Mutations in a minibinder against a phage head-tail joining protein

The target was a phage head-tail joining protein from Lactobacillales.

Target sequence: MKKVNPSRLIYRVKLGKMVDKLTPSGIYKPTFVPKFERWCSLFTLSFSQIVQTMGIEQNYSHSILIRTLQNGLGDCTHAEFKGQVYKIASYHPDADNSPKSFDLIVLKEIKKNG

Starting binder sequence: SNYLSAEEAQRIINRAMQKARQEYEEVKARSGLSPEELQERKERIVLRALLHAFKYIYELDEAMAAAQ

Modelled complex:
């Protein structure tokens, strides 16, 4: 039944959480542990520019879209996208619950000291 | 091409953002919300508008691809 051209959903995102893991030096370090992966779309090339021009006072990095998750994000708190780990700032599931529905995930950079 | 161009998709997003700004200005003008509450409301309005715009773009792309 799928005739959808995957070129719009051409990026991969790994969804998961941060877990403190013991390093060889004896120090616990937060480590991203993926739970699952999805094809995603970059909604716009300039999402951060939209955030800025609309006057949103948050440092959001990306908005991505995935096919609607039947069970939501579960305990996922972070995502790896294009080799970088981000915090999931918000998750907006499609309320229509249609077969062509998408969930929106907003990502922000992980602050080093904050 | 049988798919929306990046430029056509951007025009749809721009119209959605213009409507989102208009909606926010109406809320700001009619409500006694605090600056923090107004910021939260602005985010919800913008993100909802973006989701709806993307769904529309995706549906148009699917319709154009199916017509091939």

All structures and binding outcomes described here were computed, not measured.

The first design, R21M/Q39H/K42I/K55Y, was predicted to bind far more weakly than the starting binder, which served as the reference until improved upon. Binder Arg21 in helix 1, and Gln39 and Lys42 in helix 2, had hydrogen-bonded to the target backbone from Thr53 to Gly55. Binder Lys55 had formed salt bridges with target Asp94 and Asp96. The variant could not be placed reliably, but removing these polar anchors together was a plausible cost.

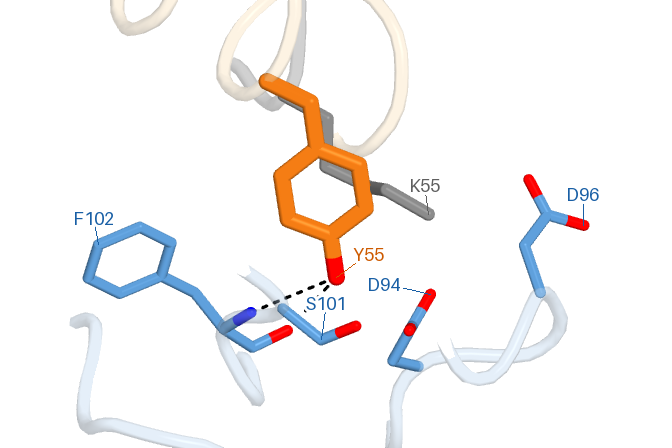
Binder mutation K55Y near target Asp94, Asp96 and Phe102, with the old side chain gray, the new one orange and target residues blue. Throughout, dashed lines are the polar contacts of just the one model drawn; the discussion ignores those that don't recur across predictions.

For the binder in complex with the target, I13R/V46I was a predicted affinity-reducing change. Binder Ile13 in helix 1 had grazed target Phe43, Thr44 and Ile50, while Val46 in helix 2 had rested against target Met54 and Ile56. The new contacts were uncertain; a charge or extra bulk may have suited this largely nonpolar surface poorly.

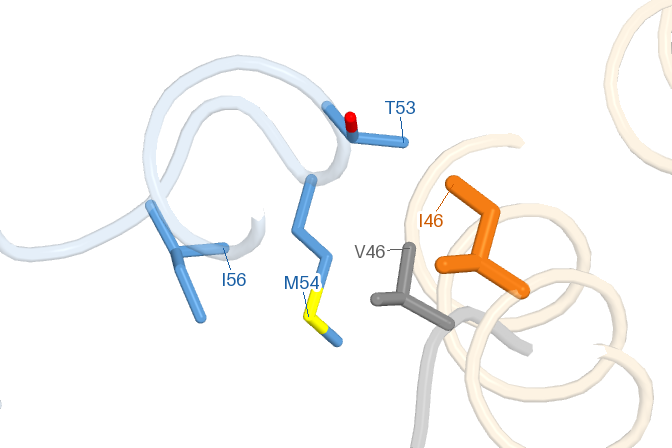
V46I beside target Thr53, Met54 and Ile56.

Under R21V/Y58W, predicted affinity for the target went down. Binder Tyr58 in helix 2 had hydrogen-bonded to target Arg67 and lain against target Phe102. Tryptophan lacks tyrosine's hydroxyl, and a valine side chain cannot make binder Arg21's hydrogen bond. No dependable structure showed which loss mattered.

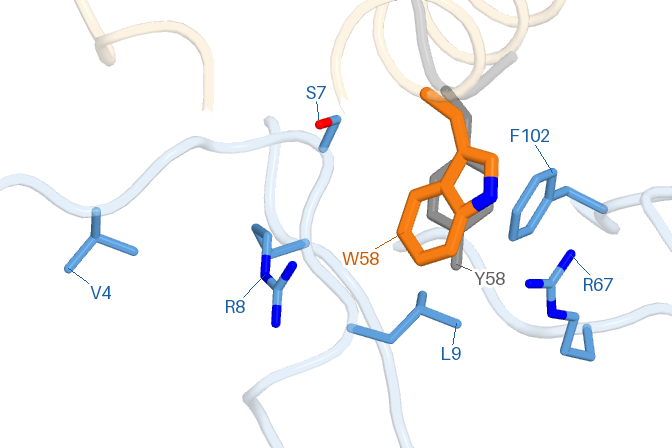
Y58W near target Leu9, Arg67 and Phe102.

Set against the reference, M17I/Q39K/K42L/L47M was predicted to bind about equally well and was not kept. Binder Ile17 retained target Ile50 but lost target Met54. Binder positions 39 and 42 traded backbone hydrogen bonds for packing, Lys39 against target Gln58 and Leu42 against target Met54 and Ile56. Binder Met47 kept the leucine's target partners and added Tyr60. New packing may have offset the lost bonds.

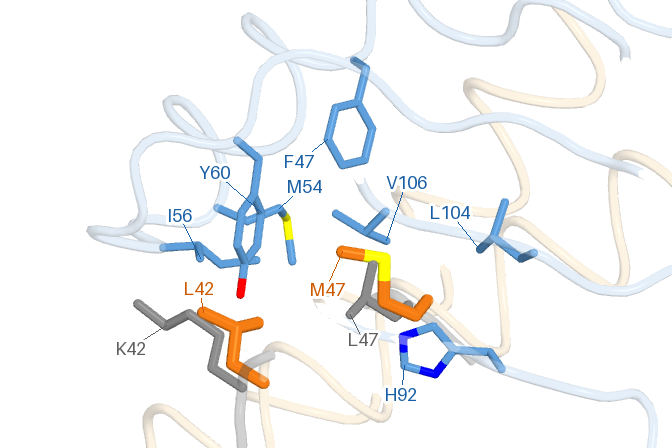
L47M and K42L among target Phe47, Met54, Ile56, Tyr60 and His92.

In the complex, D61W/E62Y was computed to be a strongly affinity-reducing change. Late in helix 2, binder Asp61 had formed a salt bridge with target Arg8, and binder Glu62 had brushed target Arg67 and Lys100. The variant's placement was unclear, but replacing both acids with aromatic rings probably spoiled the charge match.

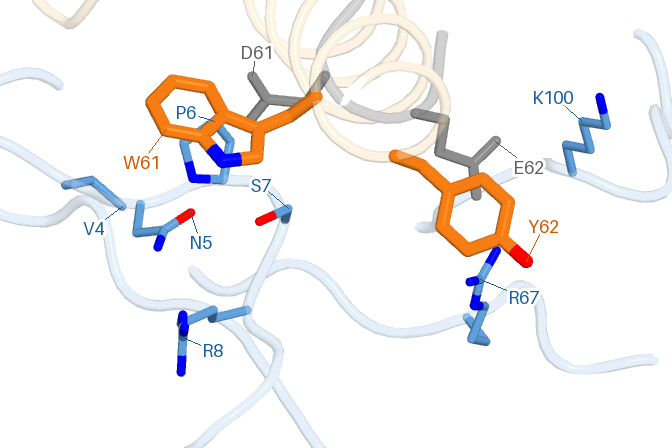
D61W and E62Y near target Arg8, Arg67 and Lys100.

Under A20T/K55N/I57N/D61W, modelled affinity fell sharply. Binder Ala20 had scarcely reached target Met54, and binder Ile57 had no stable partner on the target. Losing the salt bridges of binder Lys55 and Asp61 was a likelier cause, although no reliable pose supported that reading.

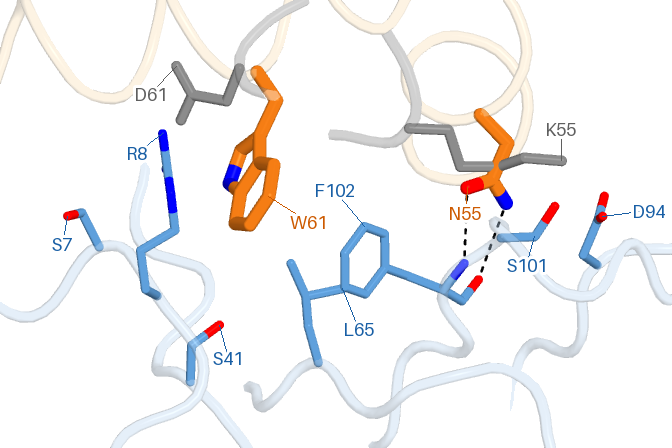
K55N and D61W near target Arg8, Asp94 and Phe102.

The H52E/F54Y/D61N/M64L design was predicted to bind more weakly than the reference. In binder helix 2, His52 and Met64 had made no lasting contact, whereas Phe54 had nestled against target Ser41, Phe43, Leu65 and Phe102. A hydroxyl in that mostly hydrophobic patch, or the missing charge opposite target Arg8, could have been responsible; the new geometry was unresolved.

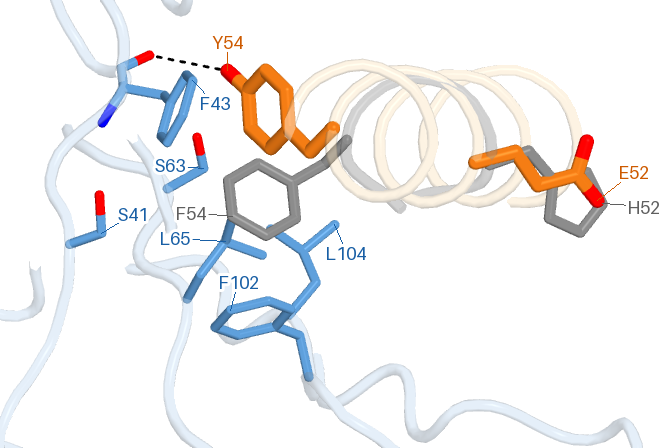
F54Y and H52E, shown with target Phe43, Leu65, Phe102 and Leu104.

Y3F/L4E/M17K/F54M was an affinity-reducing change in the predicted complex. In the binder's opening loop, Tyr3 had touched target Asn5, while Leu4 had no steady partner. Binder Met17 had lain against target Ile50 and Met54. The pose was uncertain, but lysine there would bring charge to nonpolar neighbors, and methionine at binder position 54 would lack the ring's broad face.

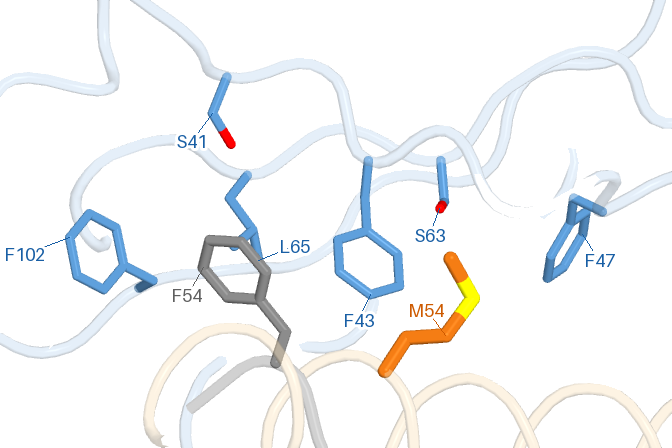
F54M among target Phe43, Phe47, Leu65 and Phe102.

Under A53L/E62W, expected affinity went down. Binder Ala53 in helix 2 had not consistently met the target, and binder Glu62 had only skirted it. These sparse contacts did not explain the result, and the variant gave no trustworthy pose.

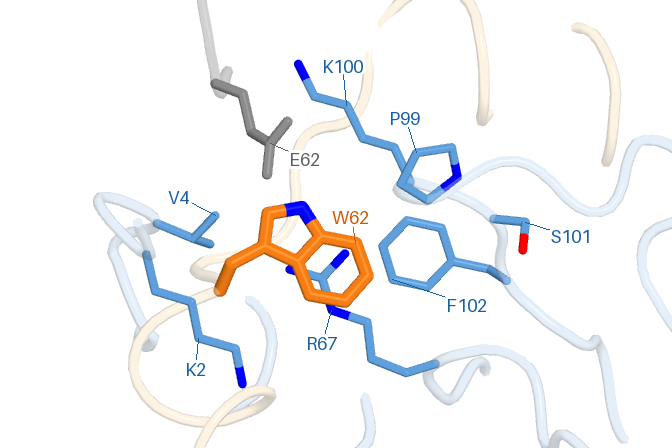
E62W laid onto the reference's pose, near target Arg67, Lys100 and Phe102.

Compared with the reference, E43Q/A53L was predicted to bind far more weakly. Binder Glu43 in helix 2 had packed against target Ile56 and Tyr60 and hydrogen-bonded to the latter. A neutral amide may have weakened that bond, but the new contacts were unknown and A53L could have contributed.

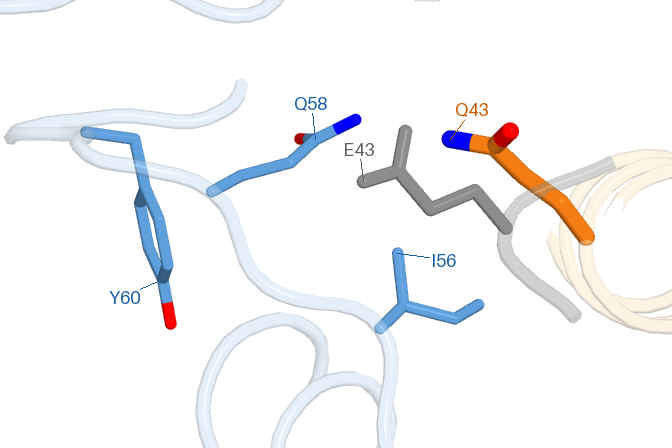
E43Q beside target Ile56, Gln58 and Tyr60.

For the modelled complex, A20F/F54V/Y58L/D61W was a strongly affinity-reducing change. It enlarged a peripheral binder alanine, removed the rings that had met target Phe102, and deleted the acid paired with target Arg8. No pose was convincing, though smaller aliphatic side chains probably covered the hydrophobic patch less well.

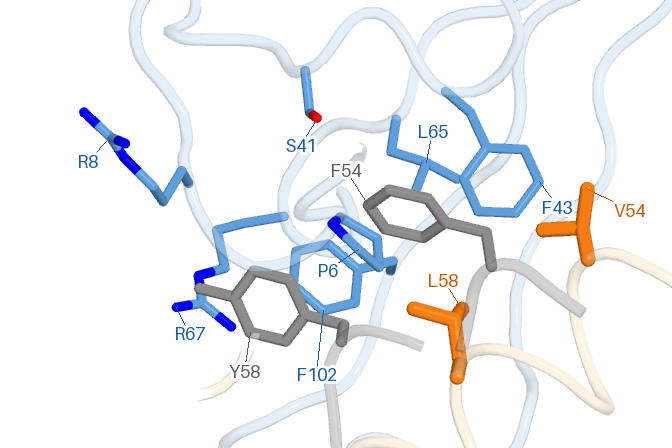
F54V and Y58L near target Phe43, Leu65, Arg67 and Phe102.

Under V46A/L51Q/F54V/D61L, computed affinity dropped. Binder Leu51 had lightly touched target Leu65, His92, Phe102 and Leu104. Making it polar while shrinking binder Val46 and Phe54 plausibly eroded helix 2's hydrophobic face, and the acid facing target Arg8 was also gone. The resulting arrangement remained in doubt.

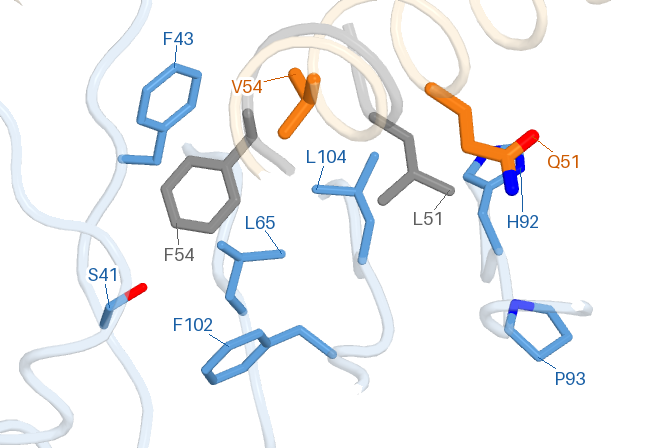
L51Q and F54V among target Phe43, Leu65, His92 and Leu104.

The L51S/F54S design was expected to bind more weakly than the reference. Both binder positions had faced target Leu65 and Phe102. Small polar serines would probably leave that surface poorly covered, although their contacts could not be established.

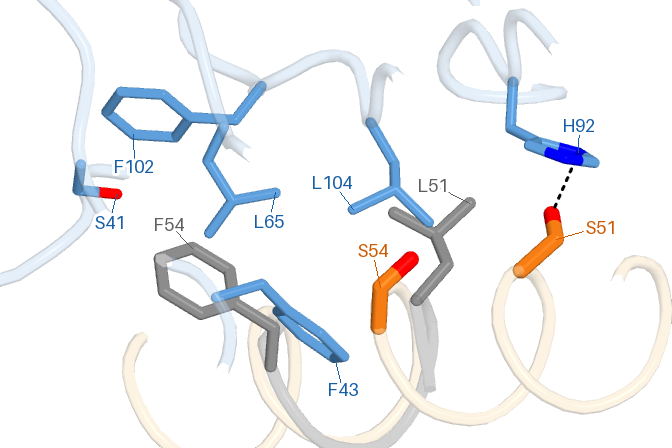
F54S and L51S near target Phe43, Leu65, Phe102 and Leu104.

In the complex, F54Y/K55H was a predicted affinity-reducing change. It added a hydroxyl to the binder ring facing target Phe43 and Leu65, and put a mostly neutral histidine where lysine had paired with target Asp94 and Asp96. Either could have hurt, and the pose was too uncertain to say which.

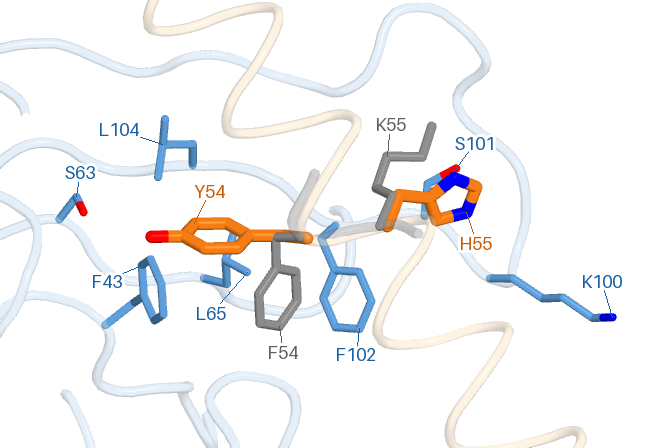
F54Y and K55H near target Phe43, Leu65, Lys100 and Phe102.

Under A9M/L47G, predicted affinity went up, and this design became the reference. Binder Leu47 had packed against target Phe47, His92, Leu104 and Val106; glycine only grazed His92 and Leu104. In helix 1, binder Met9 just reached target Asn5, where alanine had made no steady contact. The binder shifted, bringing its Leu51 against target Asp103 and its Phe54 against target Ser63 and Leu104. Meanwhile its Gln39 lost target Gly55 and Glu57, and its Glu43 lost target Ile56. Removing bulk may have let helix 2 settle more favorably, though neither mutation was tested alone.

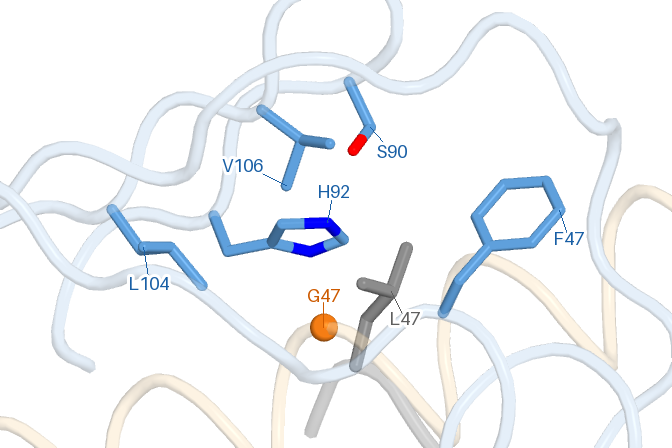
L47G beside target Phe47, His92, Leu104 and Val106.

Against this new reference, R48Y/E59F was predicted to bind more tightly, and both mutations were carried forward. Binder Arg48 had hardly reached target His92, whereas tyrosine lay against target His92 and Pro93 and hydrogen-bonded to the proline's backbone. Binder Phe59 met target Lys100 and Phe102, where glutamate had lacked a stable partner. Binder Ile13 also picked up target Gln49. The rings appeared to widen the binding face of helix 2.

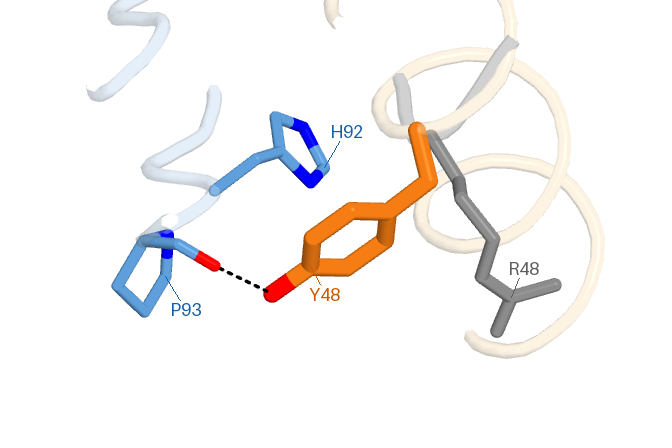
R48Y beside target His92 and Pro93.

Added to that reference, Q10M/E43K/D61N/A65E was a predicted affinity-enhancing change and was kept. Binder Asn61 gave up the salt bridge to target Arg8, but retained a hydrogen bond to target Asn5 and added one to target Ser7. Binder Glu65, replacing a marginally engaged alanine, took over the bridge and also bonded to target Asn5. This handover may explain why losing binder Asp61 was tolerated here, since earlier designs had supplied no nearby substitute. Binder Met10 firmed up a slight contact with target Ser46, and binder Tyr3 settled against target Val4, Asn5 and Pro6, while binder Ile13 lost target Gln49. Binder position 43 was by now peripheral, which perhaps allowed its charge reversal.

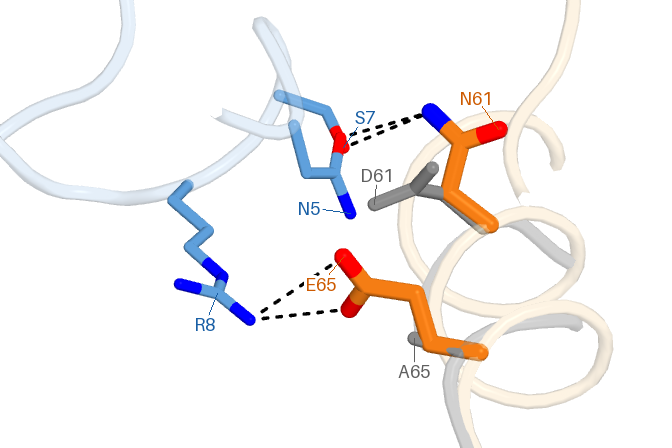
D61N and A65E beside target Asn5, Ser7 and Arg8.

The best design overall combined A9M/Q10M/E43K/L47G/R48Y/E59F/D61N/A65E. It had a confidently modelled interface and was predicted to bind far more tightly than the starting binder.

Final binder sequence: SNYLSAEEMMRIINRAMQKARQEYEEVKARSGLSPEELQERKKRIVGYALLHAFKYIYFLNEAMEAAQ

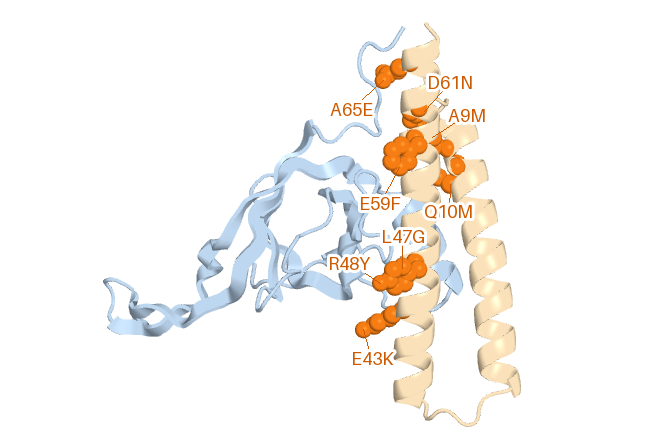
The whole final complex, with the target pale blue, the binder pale orange and side chains that differ from the start as orange spheres.

For this target, the predictions favored a hydrophobic center on binder helix 2, with Leu51 and Phe54 covering target Phe43, Leu65, Phe102 and Leu104. Aromatic binder residues surrounded it: Tyr48 at target His92 and Pro93, Tyr58 at target Arg67, and Phe59 at target Lys100 and Phe102. Glycine at binder position 47 was favored in combination with Met9. At one end, nonpolar binder Met17 and Val46 covered target Ile50, Met54 and Ile56. The favored polar partners were a lysine at binder position 55 for target Asp94, an acid within reach of target Arg8, and hydrogen-bonding groups at binder positions 61 and 65 for the target loop around Asn5.

The predictions disfavored designs that made binder Leu51 or Phe54 smaller or more polar, replaced binder Lys55 or Tyr58, put leucine at binder position 53, or left target Arg8 without an acid. Because every design combined mutations, these preferences were firmer for the combinations than for any single residue.